Side-chain swaps in a minibinder against oxoglutarate dehydrogenase inhibitor

The starting design was a 71-residue minibinder, two helices joined by a loop, modelled with both helices lying against the oxoglutarate dehydrogenase inhibitor of Actinomycetota. All structures and effects on binding described here were predicted by computation, and none is an experimental result.

Target sequence: MSDNSAASDVQVETTSVFRADLLKEMESGANATPATGSDVTPPSGSGMLVVKRGPNAGARFLLDRETITAGRHPESDIFLDDVTVSRRHAEFRLQDGSFEVVDVGSLNGTYVNREPRNSEVLSSGDEVQIGKFRLVFIEGSKS

Starting design: PSLAEAIRAYQERLALFSRLYQAYNINFGGLPTAAGEPPRRQRLRALYRVAIREMREEMRRDEALIDRAAQ

Target residues are called so throughout; all others are the binder's. On the first helix, L14, F17, S18 and Y21 gathered around target F79, while N25 made a backbone hydrogen bond to target R60 on a strand. L20, L47 and Y48 met a target helix near its L22. The second helix added salt bridges, including those from E54 and E58 to target R19. Each candidate was made from the best design so far, called the reference.

The first candidate, L16F+F17Y+R56H, changed a leucine resting on target R19, a phenylalanine against target P74 and F79, and an arginine hydrogen-bonded to the backbone of target P74 and S76. The calculation strongly disfavored it. No reliable pose emerged, so the cause was uncertain. The added hydroxyl may have suited the nonpolar patch poorly, or histidine may have been too short to reach the target loop.

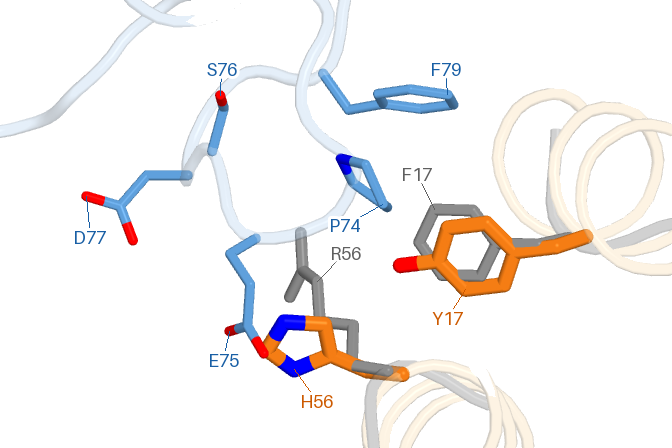
R56H and F17Y are laid onto the starting pose near target P74, S76 and F79, with old side chains gray, new ones orange and target residues blue. Throughout, dashed lines are the polar contacts of just the one model drawn; a bond that most other predictions lack is treated as absent in the text.

In L20I+N25A+Y48I, the original L20 touched target R19, L22 and L23, and N25 lay against target A59 and F61. Y48 contacted target L22 and M26 and hydrogen-bonded to the former's backbone. The modelled interface improved, and this became the reference. I20 retained target R19 and L23, A25 kept target F61 and the backbone bond to target R60, and I48 kept both neighbors without the hydrogen bond. P32 also reached target P43. Alanine may have fitted more easily beside the strand, although no swap could be credited alone.

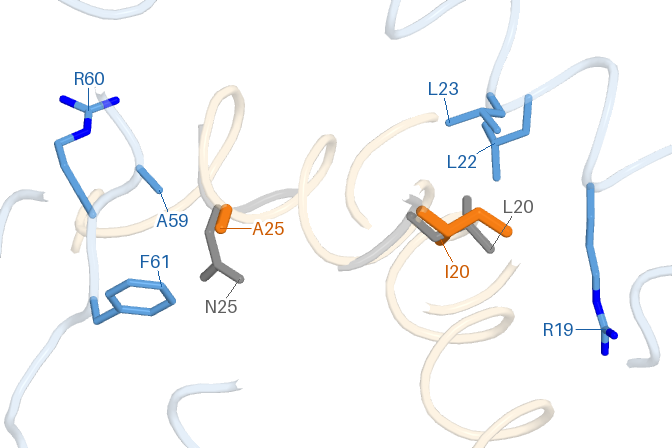
N25A and L20I are shown with target R19, L22, L23 and A59 through F61.

Y10R+R19Y+N27L involved a tyrosine that only grazed target P74, an arginine that touched target L23 and paired with target E27, and an asparagine against target M26. The combination was predicted to be harmful. R10 found no lasting partner, Y19 contacted target L23 and M26, and L27 made only glancing contacts. Losing the salt bridge probably mattered, as perhaps did the departure of F28 and L44 from target M26.

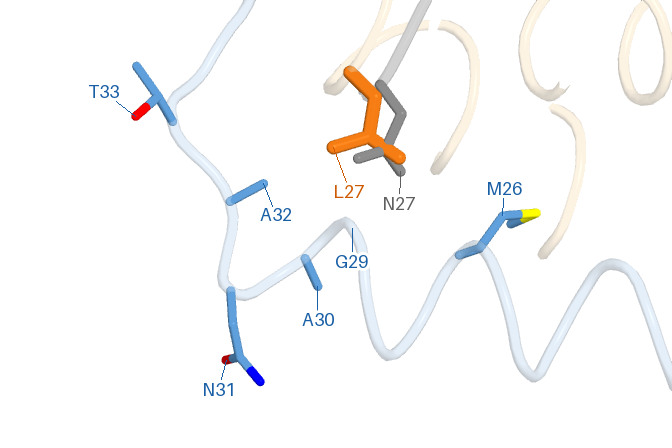
N27L appears beside target M26 and G29 through T33.

A25W+I26T+I48Y replaced the alanine at target R60 and F61, the isoleucine on target A59, and the isoleucine on target L22 and M26. The modelled interface deteriorated sharply. Y48 recovered its original hydrogen bond, but W25, though still against target F61, lost the backbone bond to target R60, and T26 hardly reached the target. A plausible reading is that the bulky indole kept the two backbones apart.

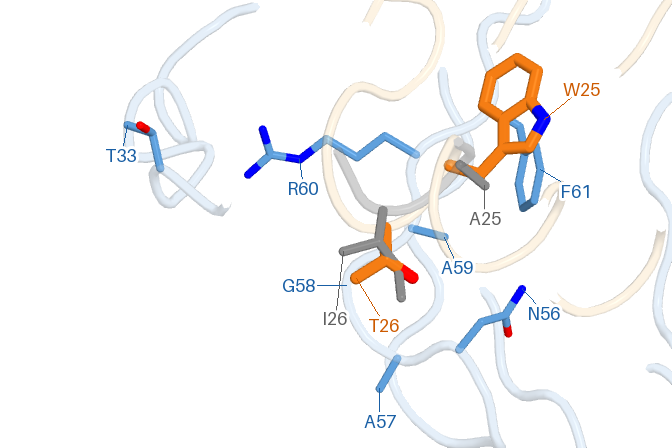
A25W and I26T are drawn along target N56 through F61.

L16P+G30Y altered a leucine at the fringe of target R19 and L23 and a loop glycine whose backbone bonded to that of target R60. It was disfavored by the calculation. P16 had no consistent contact, and Y30 traded the hydrogen bond for packing against target F61. Proline probably strained the first helix, and the loop may have needed glycine's flexibility.

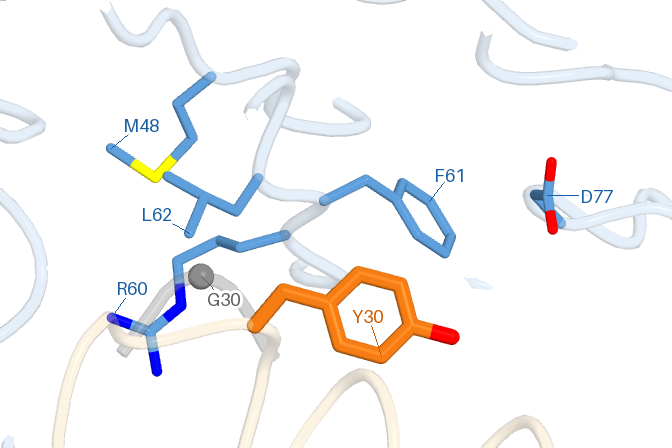
G30Y is shown near target R60, F61 and L62.

The candidate F17L+R56E+E63D changed the ring on target P74 and F79, the arginine bonded to the backbone of target P74 and S76, and a glutamate hydrogen-bonded to target H73. It was predicted to be very harmful, and the binder could not be placed with confidence. Glutamate cannot donate hydrogen bonds to backbone carbonyls as arginine does, and leucine offers less surface than phenylalanine. Either could have contributed, since positions 17 and 56 had again changed together.

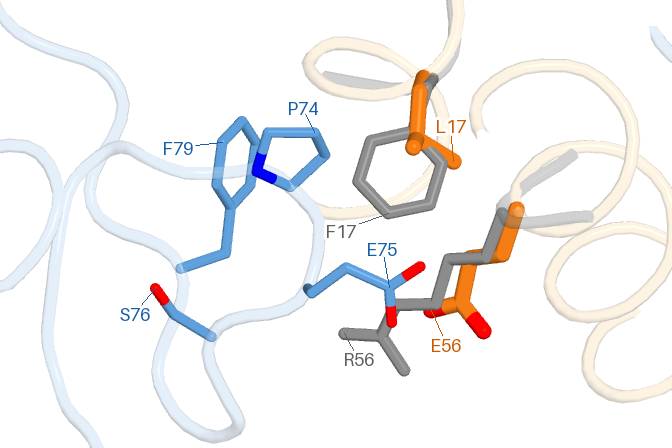
R56E and F17L are overlaid on the reference pose beside target P74, E75, S76 and F79.

Before I26M+G29Y+E58Y, I26 sat on target A59, G29 brushed target R60, and E58 formed a salt bridge with target R19 while lying near the like charge of target E13. The calculation disfavored these swaps. M26 spread across target N56 through A59 and Y29 engaged target T33 and R60, but Y58 had no stable partner and I20 left target R19. The new contacts apparently did not make up for the losses around that arginine.

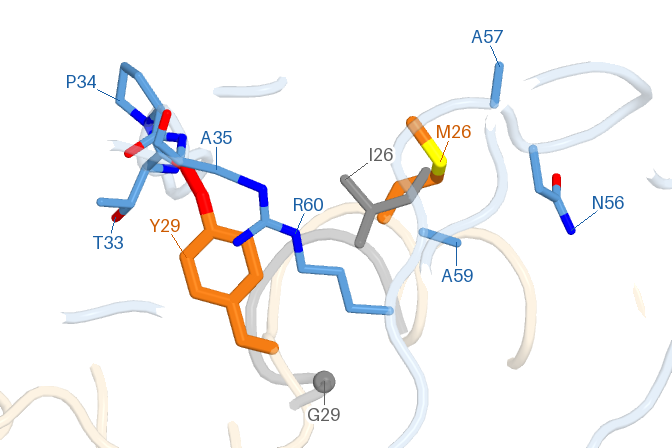
I26M and G29Y appear with target T33, N56, A59 and R60.

S18R+L47R replaced a serine that touched target F79 and hydrogen-bonded to target D81, along with a leucine on target F18. The modelled interface deteriorated greatly. Yet both arginines formed salt bridges, R18 with target D81 and R47 with target E25. Meanwhile L14 lost target F79 and position 47 lost target F18, suggesting that the long charged side chains cost more in nonpolar packing than their ion pairs returned.

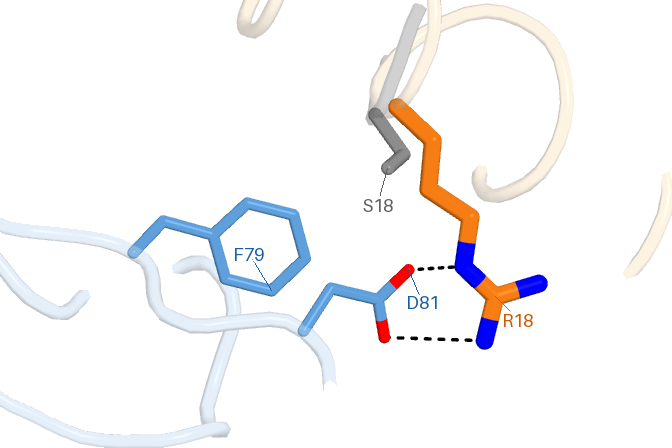
S18R is drawn against target F79 and D81.

S18N+I26M changed the same serine at target F79 and D81, plus the isoleucine on target A59. This pair was strongly disfavored. N18 kept both neighbors but lost the hydrogen bond, while M26 stayed on target A59. Farther away, E54 lost its hydrogen bonds to target T14. Serine's short hydroxyl may have had the particular geometry that target D81 required, though methionine could have shared the blame.

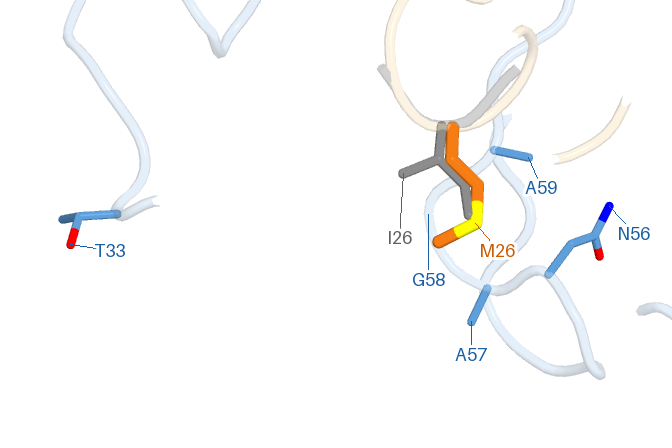
I26M is shown by target T33 and N56 through A59.

In L16H+N27F+E54K, the outgoing L16 skimmed target R19 and L23, N27 touched target M26, and E54 hydrogen-bonded to target E13 and T14 while pairing with target R19. The swaps were predicted to be harmful. The binder shifted, leaving H16 without a regular partner, F27 on target M26 and G29, and K54 on target Q11. Reversing the charge beside target R19 was a likely cause of the movement.

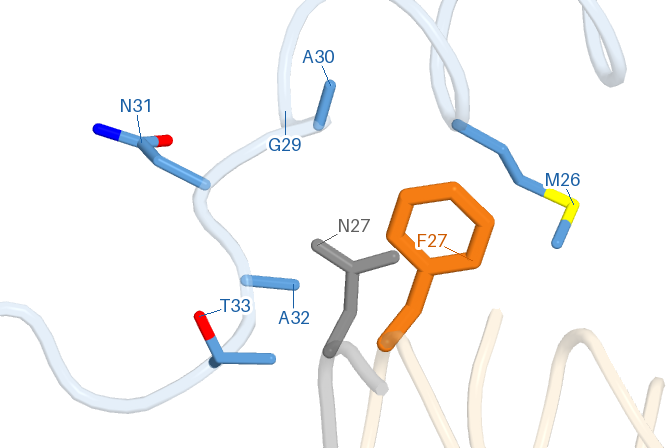
N27F appears with target M26 and G29 through T33.

L14E+L16R+M55R put charges in place of a leucine on target P74 and F79, the peripheral L16, and a methionine on target R19. The calculation weighed heavily against it. In a displaced pose, E14 scarcely met target P74, R16 grazed target Q11, and R55 held no contact. Glutamate was probably ill suited to the nonpolar patch, and target R19 may have repelled R55.

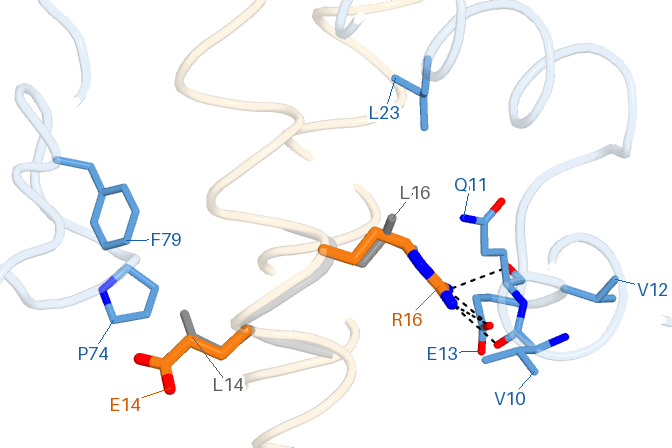
L14E and L16R are drawn with target Q11, L23, P74 and F79.

Q22F+E37L exchanged a first-helix glutamine lying against target N56 and a loop glutamate with no persistent target contact. The pair was predicted to be helpful and became the reference. F22 kept target N56 and added target A59, F79 and F133, while the backbone of I26 gained a hydrogen bond to target R60. L37 stayed out of the interface. The ring filling a largely hydrophobic site was the likelier explanation, although it was not tested alone.

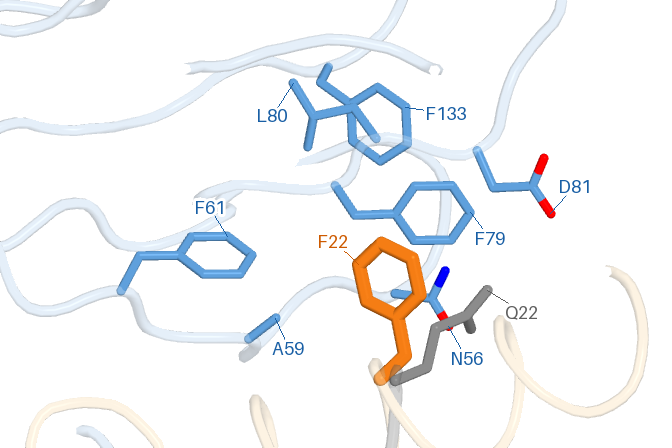
Q22F is shown among target N56, A59, F79 and F133.

F22Y+A23V added a hydroxyl to that ring among target N56, A59, F79 and F133, and enlarged an alanine just within reach of target L23 and M26. The change was predicted to be harmless but no gain, so the reference stood. Y22 hydrogen-bonded to the backbone of target F79 and D81 while giving up target A59 and F133. V23 met target M26, but I26 and G29 lost their bonds to target R60. Gains and losses seemed to cancel.

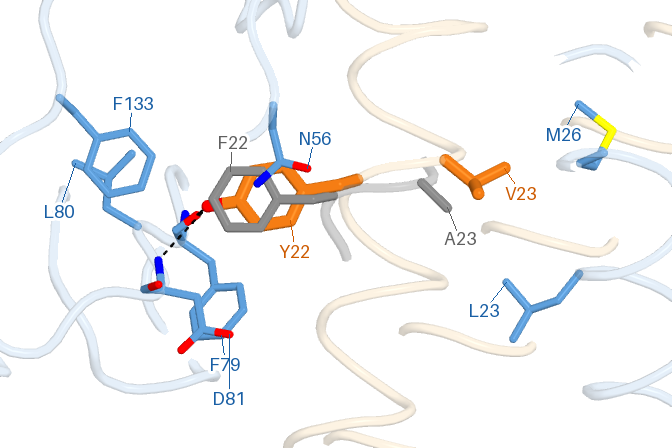
F22Y and A23V appear with target M26, N56, F79, D81 and F133.

S18M+I20P+E54D replaced the serine bonded to target D81, the isoleucine on target R19 and L23, and the glutamate paired with target R19. It was heavily disfavored, with no dependable pose from which to read contacts. Proline within the first helix could have distorted the main binding surface. Methionine also lacked serine's hydroxyl, and aspartate shortened the reach of the charge.

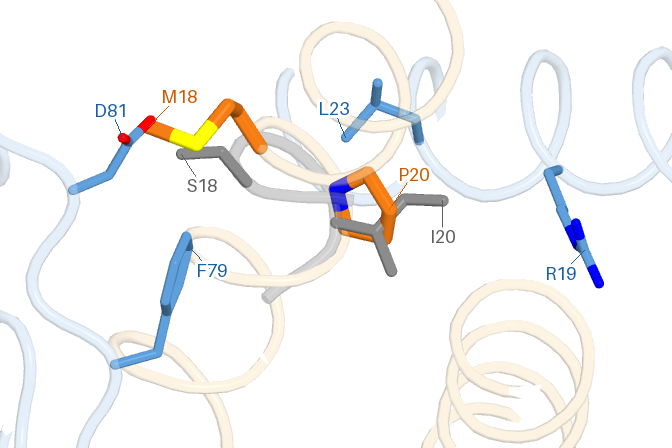
S18M and I20P are superimposed on the reference pose near target R19, L23, F79 and D81.

F17L+A25E+E58Y altered the phenylalanine on target P74 and F79, the alanine against target A59 through F61, and the other glutamate paired with target R19. The predicted harm was large, and no convincing complex was obtained. Reduced packing, a charge crowded against the strand and a missing salt bridge were all possible causes that could not be separated.

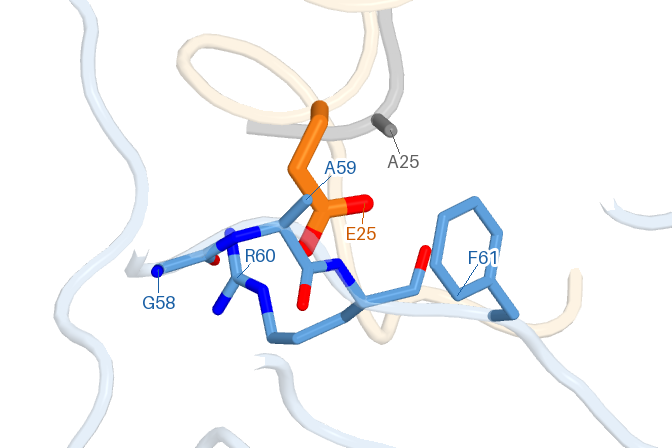
A25E is placed on the reference pose alongside target G58 through F61.

With L16I+G29D, the residues replaced were a leucine lightly touching target L23 and a glycine whose backbone hydrogen-bonded to target R60. The modelled interface deteriorated. I16 made no sustained contact, and D29 lay against target R60 with neither that hydrogen bond nor a salt bridge. Glycine may have allowed a loop shape that larger residues adopt less readily.

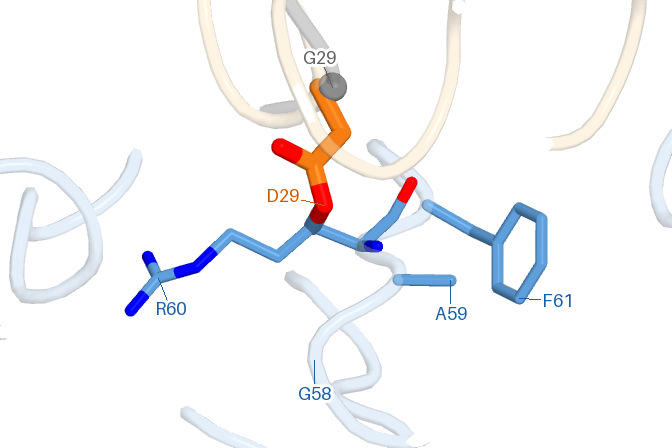
G29D is drawn next to target G58 through F61.

F22Y+I26R changed the ring contacting target N56, A59, F79 and F133, and the isoleucine that touched target A59 and bonded through its backbone to target R60. The calculation rated it about level with the reference, which was retained. Y22 again bonded to the backbone of target F79 and D81 and lost target F133. R26 preserved the isoleucine's contacts and added a hydrogen bond to target N56. The polar gains may have merely offset lost packing and the cost of shedding water.

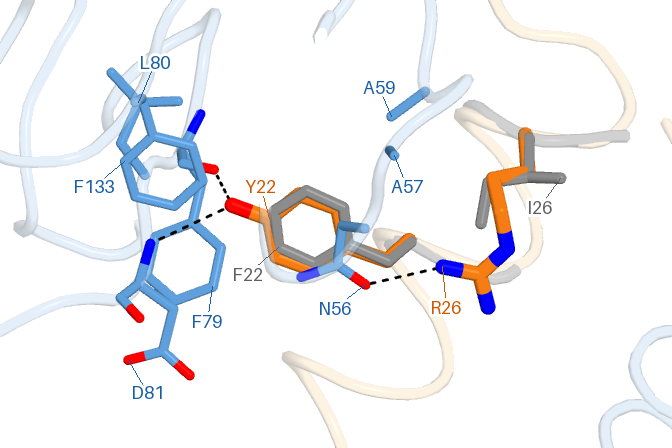
F22Y and I26R are shown with target N56, A59, F79, D81 and F133.

The best design overall carried L20I+N25A+Y48I and Q22F+E37L. The calculation favored it by a wide margin over the start, and its interface was predicted with confidence.

Final design: PSLAEAIRAYQERLALFSRIYFAYAINFGGLPTAAGLPPRRQRLRALIRVAIREMREEMRRDEALIDRAAQ

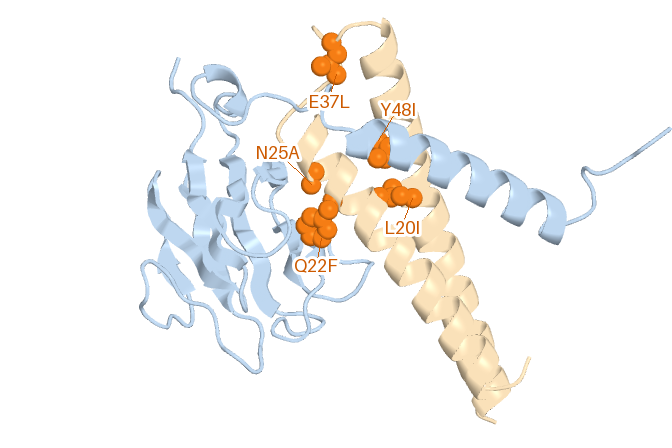
The whole final complex is shown with the target pale blue, the binder pale orange and side chains that differ from the start as orange spheres.

Taken together, the predictions favored a hydrophobic cluster around target F79, with L14 and F17 also covering target P74, Y21 bonding to the target backbone, and phenylalanine or tyrosine at position 22. Beside it they favored the small S18 for its hydrogen bond to target D81. Along the target strand bearing R60, they favored close backbone approach, with alanine at 25 and glycines at 29 and 30. Position 26 accepted isoleucine or, alongside Y22, arginine.

Against the target helix, the preferred design placed nonpolar I20, L47, I48 and M55, with glutamates at 54 and 58 answering target R19. It also kept R56 reaching the backbone of target P74 and S76. Because swaps always came in groups, these preferences are inferences. The predictions argued against proline in the first helix, larger residues at 18, bulk or charge at 25, charges in place of nonpolar contacts, and giving up backbone hydrogen bonds or the salt bridges to target R19 for new contacts at the rim.